Interviewer: The target is a CENP-V/GFA domain-containing protein from Alphaproteobacteria: MLEGGCHCGAVRYEVTGDPNHVSVCHCTDCRRCGGATSVAWAGFPIENLSLSGDTAVYCSTPGVERRFCLICGTGLFYTSVEAPEQVDIQIATLDEPDELAPTKHVQLADAVGWEANLHELPRYQRFPEND

The starting nanobody, numbered sequentially rather than by an antibody scheme, is: QVQLVESGGGLVQPGGSLRLSCAASGRSVFKYWLNWVRQPPGKGLEWVSGIERYGIITTYADSVEGRFTIIRDNDKKMVYLQMTSLKTEDTAVYYCARNGALPNKFKYEGQGTQVTVSS

This is the structural model for those sequences.
């Protein structure tokens, strides 16, 4: 069993069982709705998710619902009529996100080009000391 | 699982003050938005106040704003409701609660604490 929630704690969830997939998505919709260059998802049977608190819903394309905390804006869940039995959970919202390491990238056709070269940037454990 | 136990109720006169306490226990209790809700005699539950997990954001029902203050101490696993300028309509059983699965529904585990405001 894994637990997670939004930044402010108004929405909390528990999920049981093993994920169907653990993937990093680079599609344009995930980038814009998440405000990030990619989003890590873990998919579960929807009946394995137990929820406390209200979410707001954004229908980003026909048949897709993206659920987020209406108070703090944290993105949480994704569902689609194309897979009505599944819910995708944003891995970054797990209490222990290292429990679910992604195993693949999807939708790289939409990826931000420079993202492939992030490993070549200077690396700091905290903010750098100089300008 | 989260356990919430209320205390500190009593009988007070109108205009008086009272501080309610909620002892929180169980795994992950610090990660929850927590609420005070109340049940007046012969009425349903009504929401009173809420506080986000870090204690930075507080919210209040219009009927209590300016008179009640919600406080949390995550190190001591406590949530408080400081009540001042109490009115007879504040008479109720007060509960400390998590958000429920449905809008305006709350999940509470304790027996609540009785507050009676009368002359």
């Amino acid at each position: 069993m894994l637990e997670g929630g939004c930044h402010c704690g108004a929405v909390r969830y528990e999920v049981t069982g093993d994920p169907n997939h653990v993937s990093v998505c680079h599609c344009t919709d995930c980038r814009r709705c998440g405000g990030a260059t990619s989003v890590a998802w873990a998919g579960f049977p929807i009946e394995n998710l137990s929820l406390s608190g209200d979410t707001a819903v954004y229908c980003s394309t026909p048949g897709v619902e993206r659920r987020f905390c209406l108070i703090c804006g944290t993105g949480l869940f994704y569902t689609s009529v194309e897979a009505p039995e599944q819910v995708d959970i944003q891995i970054a919202t797990l209490d222990e996100p290292d429990e679910l390491a992604p195993t693949k990238h999807v939708q790289l056709a939409d990826a931000v080009g420079w993202e492939a070269n992030l490993h070549e940037l200077p690396r700091y454990q905290r903010f750098p000391e100089n300008d | 699982q989260v356990q919430l136990v209320e205390s500190g109720g009593g009988l007070v006169q109108p205009g008086g003050s009272l501080r309610l306490s909620c002892a929180a226990s169980g795994r992950s209790v610090f990660k929850y938005w927590l609420n005070w809700v109340r049940q007046p005699p012969g009425k349903g539950l009504e929401w009173v106040s809420g506080i986000e997990r870090y204690g930075i954001i507080t919210t209040y029902a219009d009927s209590v704003e300016g008179r009640f203050t919600i406080i949390r101490d995550n190190d001591k696993k406590m949530v408080y409701l400081q009540m001042t300028s109490l009115k007879t309509e504040d008479t109720a059983v007060y509960y400390c609660a998590r958000n429920g699965a449905l809008p305006n529904k709350f999940k509470y585990e304790g027996q609540g604490t009785q507050v009676t405001v009368s002359s």

Designer: Every structure and binding outcome here is a computed prediction, with no experiment behind it.

Interviewer: The first candidate pairs Arg53→Gly with Asn104→Gly. The binder's Arg53 rests against the target's Cys8 and Gly9 and shares a backbone hydrogen bond with Cys8, though it lies near the target's like-charged Arg12. Asn104 has no steady contact. With these swaps, does the binder hold on any differently?

Designer: Yes, it is predicted to lose much of its hold, and no reliable pose emerges. Glycine may cost packing and loosen the backbone at 53, though the two swaps can't be separated. The start remains the current lead.

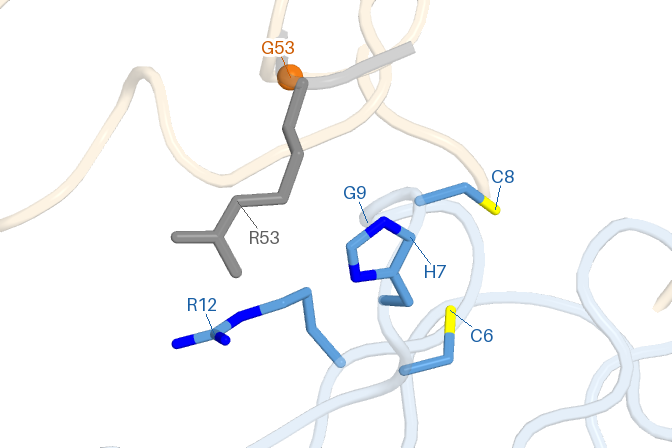
Arg53→Gly laid onto the earlier pose near target Cys8, Gly9 and Arg12, with the old side chain gray, the new residue orange and the target's residues blue. Only one of the repeated predictions is pictured each time, with dashes for its possible hydrogen bonds; the text goes by what most predictions agree on, which may be fewer bonds.

Interviewer: The binder's Ala101 only grazes the target's Leu51, Gly53 and Asp54. Does Ala101→Leu improve binding, or is it a liability?

Designer: It's a predicted liability, so alanine stays. The variant has no convincing placement on the target. Perhaps this loop, as it stands, can't seat the larger side chain.

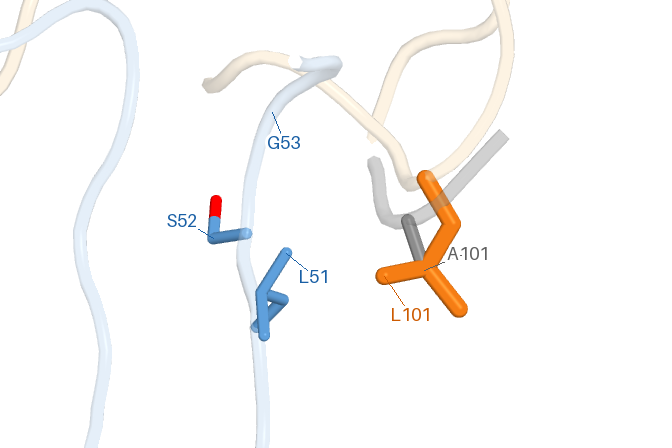
Ala101→Leu beside target Leu51, Ser52 and Gly53.

Interviewer: The binder's Tyr32 leans on the target's Arg12. Is Tyr32→Thr worse at binding than the current lead?

Designer: No, they're predicted to be comparable, and the lead keeps tyrosine. Threonine still meets Arg12 and adds a hydrogen bond to the target's Gly9 backbone, while the binder's Lys31 loses its close charge repulsion with Arg12. The aromatic ring seems dispensable.

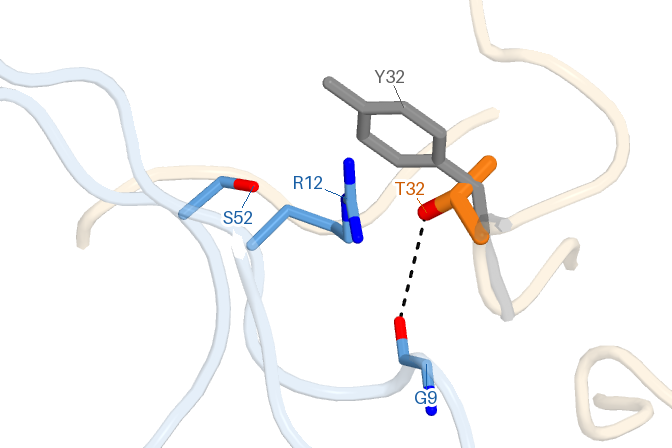
Tyr32→Thr with target Gly9, Arg12 and Ser52.

Interviewer: The binder's Glu52 sits against the target's Cys8, and Tyr54 against its His7. If we swap in Glu52→Asp and Tyr54→Trp, does the hold change?

Designer: Yes, the modelled hold is far better, and this becomes the current lead. Asp52 still touches Cys8, while Trp54 packs against His7 and hydrogen-bonds to both its side chain and its backbone. The binder's Ser28 loses a hydrogen bond to the target's Glu3. The broader ring, the shorter acid or both may fit this target loop more closely.

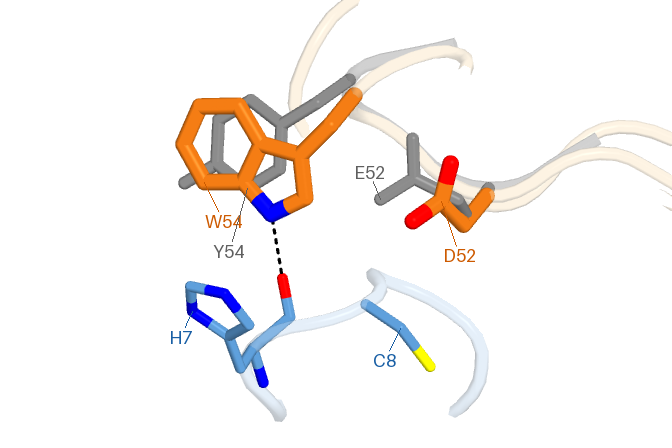
Tyr54→Trp and Glu52→Asp beside target His7 and Cys8.

Interviewer: In this lead, Ala101 just brushes the target's Leu51 and Ser52. Is Ala101→Leu an improvement here, or a liability?

Designer: It's a liability in the prediction, and isn't kept. Leucine does lie against Ser52, but that small polar residue probably offers a hydrophobic side chain little in return.

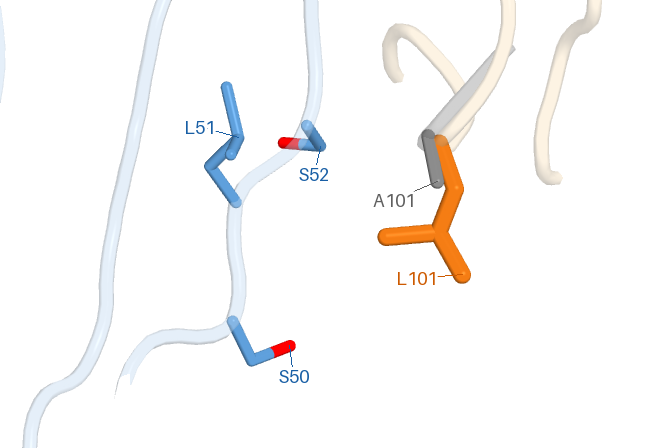
Ala101→Leu near target Ser50, Leu51 and Ser52.

Interviewer: Take Asp52→Ile with Arg53→Asn. Asp52 touches the target's Cys8, and Arg53 lies along its His7, Cys8 and Gly9, bonding backbone to backbone with Cys8. Is this candidate worse than the current lead?

Designer: Yes, it's predicted to be far worse, with no trustworthy pose, and is dropped. Asparagine lacks arginine's reach, and isoleucine replaces a charge with branched bulk. Either could upset the fit around Cys8.

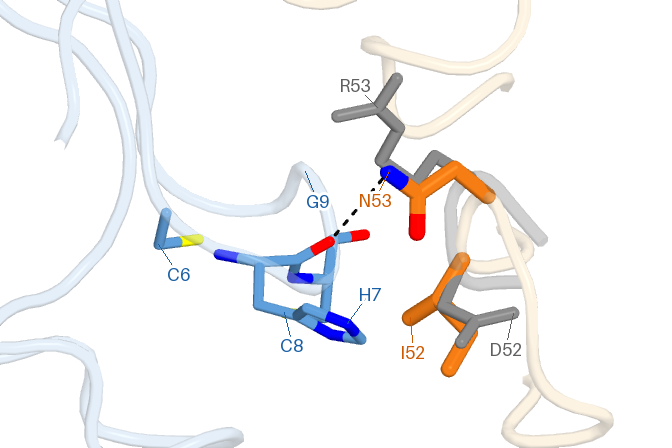
Arg53→Asn and Asp52→Ile along target His7, Cys8 and Gly9.

Interviewer: Arg53 covers that same stretch, and Trp54 packs and hydrogen-bonds with the target's His7. With Arg53→His and Trp54→Leu, does the binder hold on differently?

Designer: Yes, its computed hold falls sharply, and the lead stands. No clear binding arrangement emerges. Both side chains shrink, which may leave too little surface against the target loop, but neither can be blamed alone.

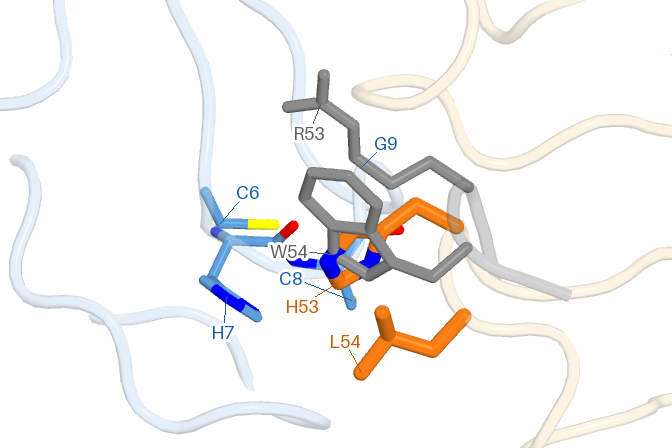
Arg53→His and Trp54→Leu next to target His7, Cys8 and Gly9.

Interviewer: The binder's Trp33 contacts the target's Cys8, Gly9, Ala10 and Ile71, with a backbone hydrogen bond to Gly9. Ala101 skims the target's Leu51 and Ser52. Does Trp33→Phe with Ala101→Leu help or hurt?

Designer: It hurts predicted binding badly, leaving the pose uncertain, and neither swap is kept. The drop exceeds that for leucine alone in this lead, suggesting that phenylalanine can't cover the patch tryptophan spans.

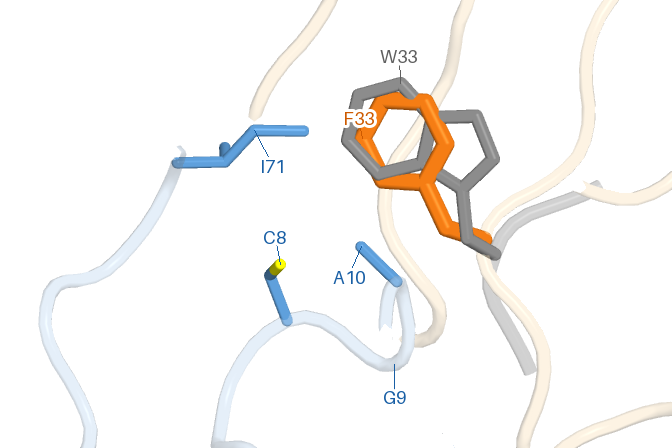
Trp33→Phe among target Cys8, Gly9, Ala10 and Ile71.

Interviewer: The binder's Lys31 rests against the target's Arg12 and Asp95, forming a salt bridge with Asp95. Asn99 hydrogen-bonds to the target's Ala10 backbone. Is Lys31→Tyr with Asn99→Thr worse than the current lead?

Designer: Yes, it's worse as modelled, so the lead is unchanged. Tyrosine keeps the packing but can't form the salt bridge. Threonine loses the hydrogen bond and only grazes the target's Ala10, Ser52 and Gly53. Either lost polar interaction could account for the decline.

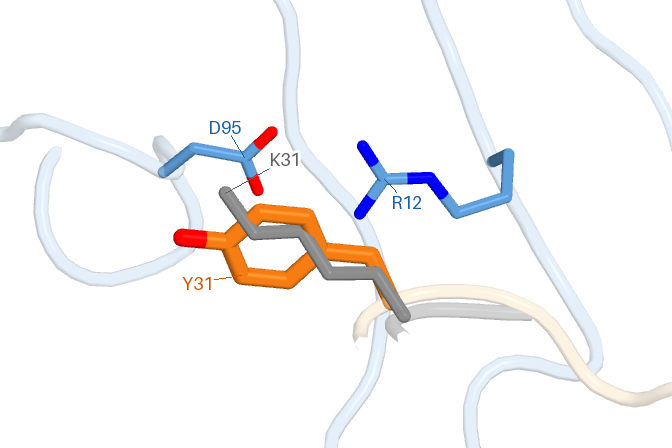
Lys31→Tyr with target Arg12 and Asp95.

Interviewer: Trp33 spans the target's Cys8 to Ala10 and Ile71, while Trp54 engages its His7. If we swap in Trp33→Tyr and Trp54→Tyr, is the hold any different?

Designer: Yes, it's expected to be much weaker, and both tryptophans stay. There is no dependable pose to inspect. Smaller rings may cover the site less well, and a hydroxyl at 33 may suit its largely nonpolar patch poorly.

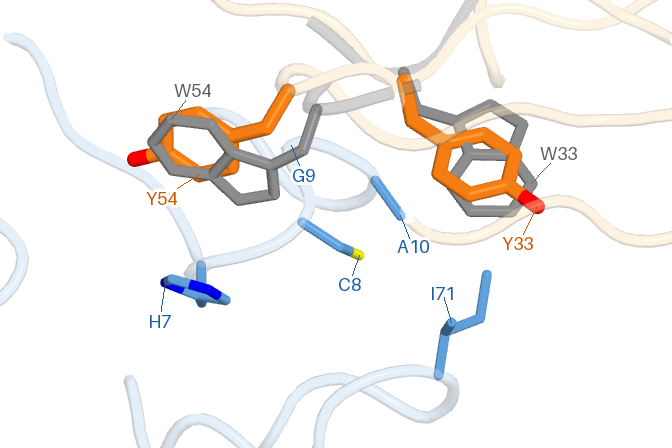
Trp33→Tyr and Trp54→Tyr with target His7 through Ala10 and Ile71.

Interviewer: Now Trp54→Tyr comes with Pro103→Tyr. Trp54 bonds to the target's His7, and Pro103 lies against the target's Asp54. Does the pair improve binding, or is it a liability?

Designer: It's a computed liability and is set aside. Tyr54 touches His7 without the hydrogen bonds, and Tyr103 finds no lasting contact. The binder's Ser28 regains its bond to the target's Glu3, apparently too little to offset the losses.

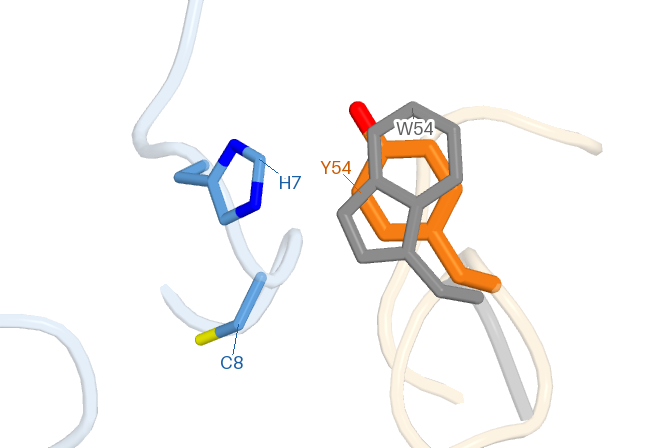
Trp54→Tyr beside target His7 and Cys8.

Interviewer: What about Trp54→Phe alone, replacing the ring that packs and hydrogen-bonds with the target's His7? Is that worse than the current lead?

Designer: No, predicted binding is comparable, and tryptophan stays. Phenylalanine keeps the packing without the hydrogen bonds, while the binder's Arg53 picks up a bond to the His7 backbone. Aromatic packing may be the main need at 54, or Arg53 may be compensating.

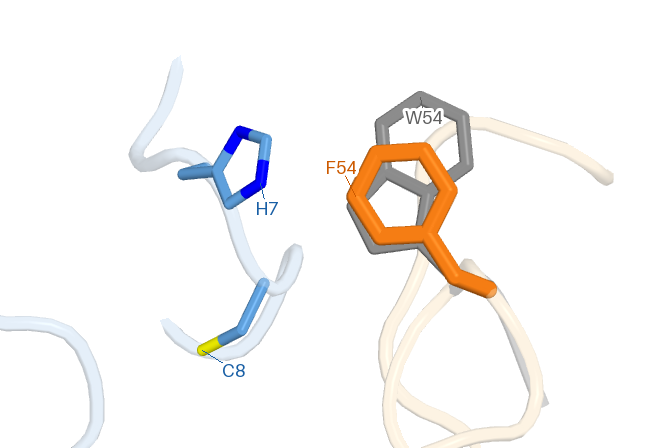
Trp54→Phe beside target His7 and Cys8.

Interviewer: The binder's Leu102 makes only glancing contact with the target's Asp54. With Leu102→Gly, does it hold on any differently?

Designer: Yes, it's predicted to hold on better, and this becomes the current lead. The backbone of Gly102 hydrogen-bonds to the target's Asp54. Glycine allows backbone angles that other residues resist, which probably lets the loop turn toward that partner.

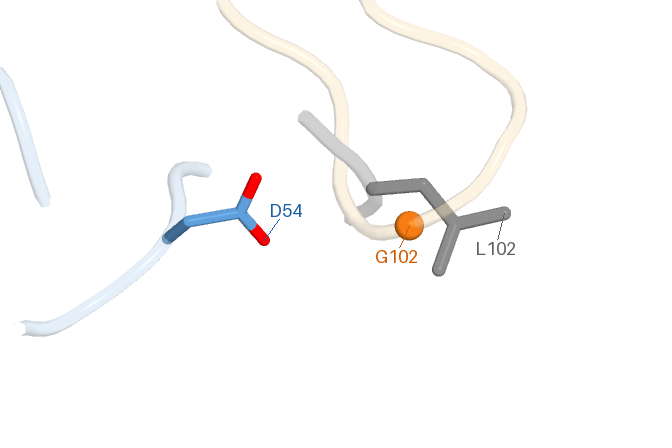
Leu102→Gly near target Asp54.

Interviewer: Consider Trp33→Pro with Trp54→Tyr. Trp33 covers the target's Cys8 to Ala10 and Ile71 and bonds to its Gly9 backbone, while Trp54 meets its His7. Is this a gain or a liability?

Designer: It's a severe predicted liability, with no credible pose, so it is dropped. Proline removes the large ring and has no backbone NH to donate, so it could disrupt both the packing and the bond to Gly9. The swap at 54 may contribute too.

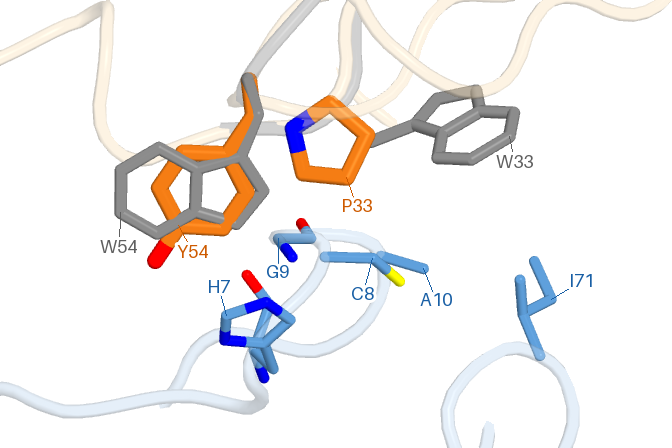
Trp33→Pro and Trp54→Tyr laid onto the earlier pose, with target His7 through Ala10 and Ile71.

Interviewer: The binder's Asn99 hydrogen-bonds to the target's Ala10 backbone, and its own backbone now bonds to the target's Ser52. Is Asn99→Asp worse than the current lead?

Designer: Yes, far worse by prediction, and asparagine stays. The variant can't be placed with confidence. Aspartate is nearly the same shape but has a negative charge and no amide donor, a likely mismatch for a backbone carbonyl.

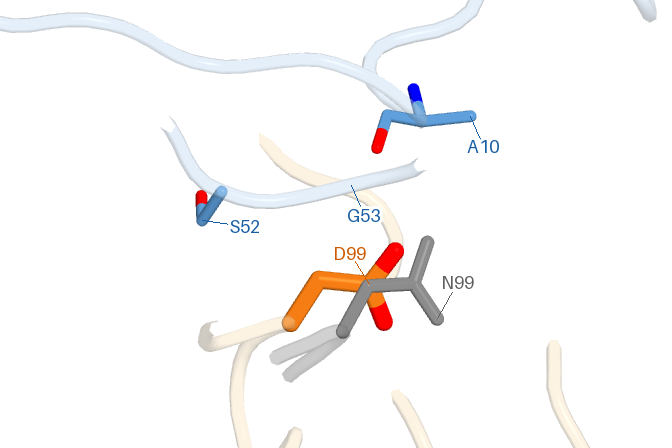
Asn99→Asp with target Ala10, Ser52 and Gly53.

Interviewer: Asn99→Glu replaces that same link to the target's Ala10 and Ser52. Does the hold change?

Designer: Yes, the modelled hold is far weaker, again without a settled pose, and the lead stands. Extra reach doesn't rescue an acid here, which supports the idea that this position needs a neutral, well-placed hydrogen-bond donor.

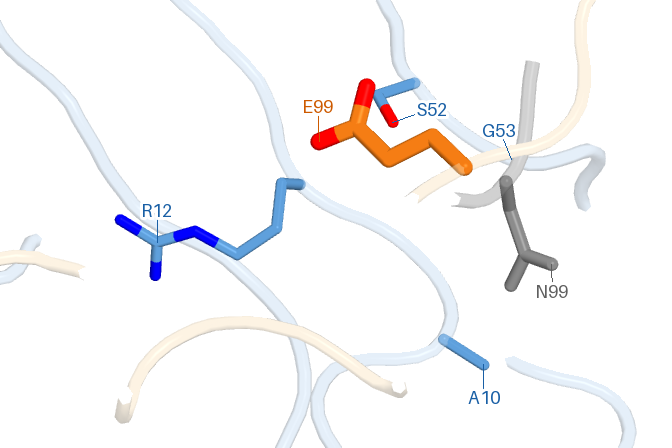
Asn99→Glu laid onto the earlier pose, with target Ala10, Arg12, Ser52 and Gly53.

Interviewer: Ala101 lightly touches the target's Leu51, Gly53 and Asp54 in the current lead. Does Ala101→Leu improve binding, or is it a liability?

Designer: It improves predicted binding and is carried forward. Leucine now packs against the target's Leu51 and Gly53, gaining a hydrophobic partner. The earlier candidate whose leucine met the target's Ser52 differs from this one only at binder position 102, so Gly102 probably gives the loop the freedom to seat it.

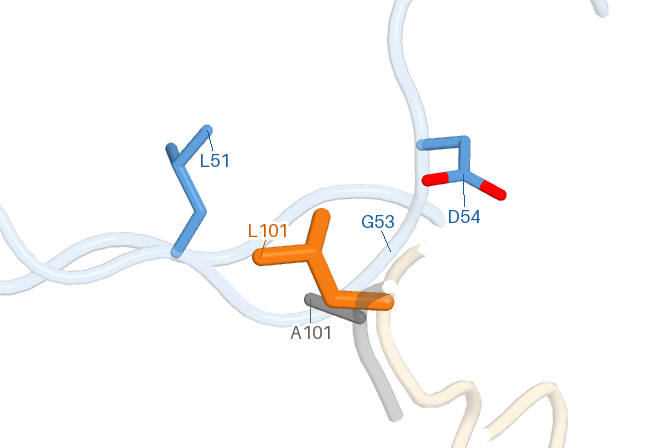
Ala101→Leu with target Leu51, Gly53 and Asp54.

Interviewer: Which design ranks highest overall?

Designer: That one, with Glu52→Asp, Tyr54→Trp, Ala101→Leu and Leu102→Gly. Its predicted binding is far better than the start's, and its interface is modelled with confidence. Its sequence is: QVQLVESGGGLVQPGGSLRLSCAASGRSVFKYWLNWVRQPPGKGLEWVSGIDRWGIITTYADSVEGRFTIIRDNDKKMVYLQMTSLKTEDTAVYYCARNGLGPNKFKYEGQGTQVTVSS

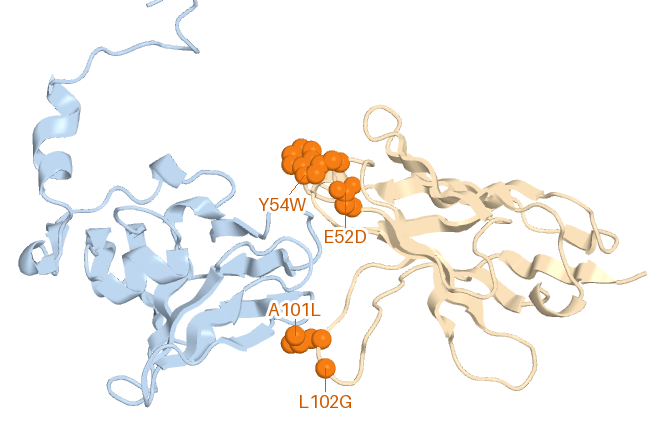
The whole final complex, with the target pale blue, the binder pale orange and the side chains that differ from the start as orange spheres.

Interviewer: What does this target want from a binder?

Designer: The predictions favor broad packing and backbone hydrogen bonds along the target's loop from His7 to Ala10. The binder supplies these through Trp33, which also reaches the target's Ile71, along with Asp52, the long Arg53, and tryptophan or phenylalanine at 54. Every candidate replacing Trp33 or Arg53 fares far worse, though each carries a second swap.

They also favor an amide at binder position 99 for the target's Ala10 backbone, and a flexible loop after it. There the backbones of Gly100 and Gly102 bond to the target's Gly53 and Asp54, and a hydrophobic Leu101 meets its Leu51. Elsewhere, the binder's positive Arg27 and Lys31 form salt bridges with the target's Glu3 and Asp95, while position 32 accepts tyrosine or threonine in the starting design.

The predictions argue against acids at 99, against shrinking 33 or 53, and against leucine at 101 while its neighbour at 102 is still leucine.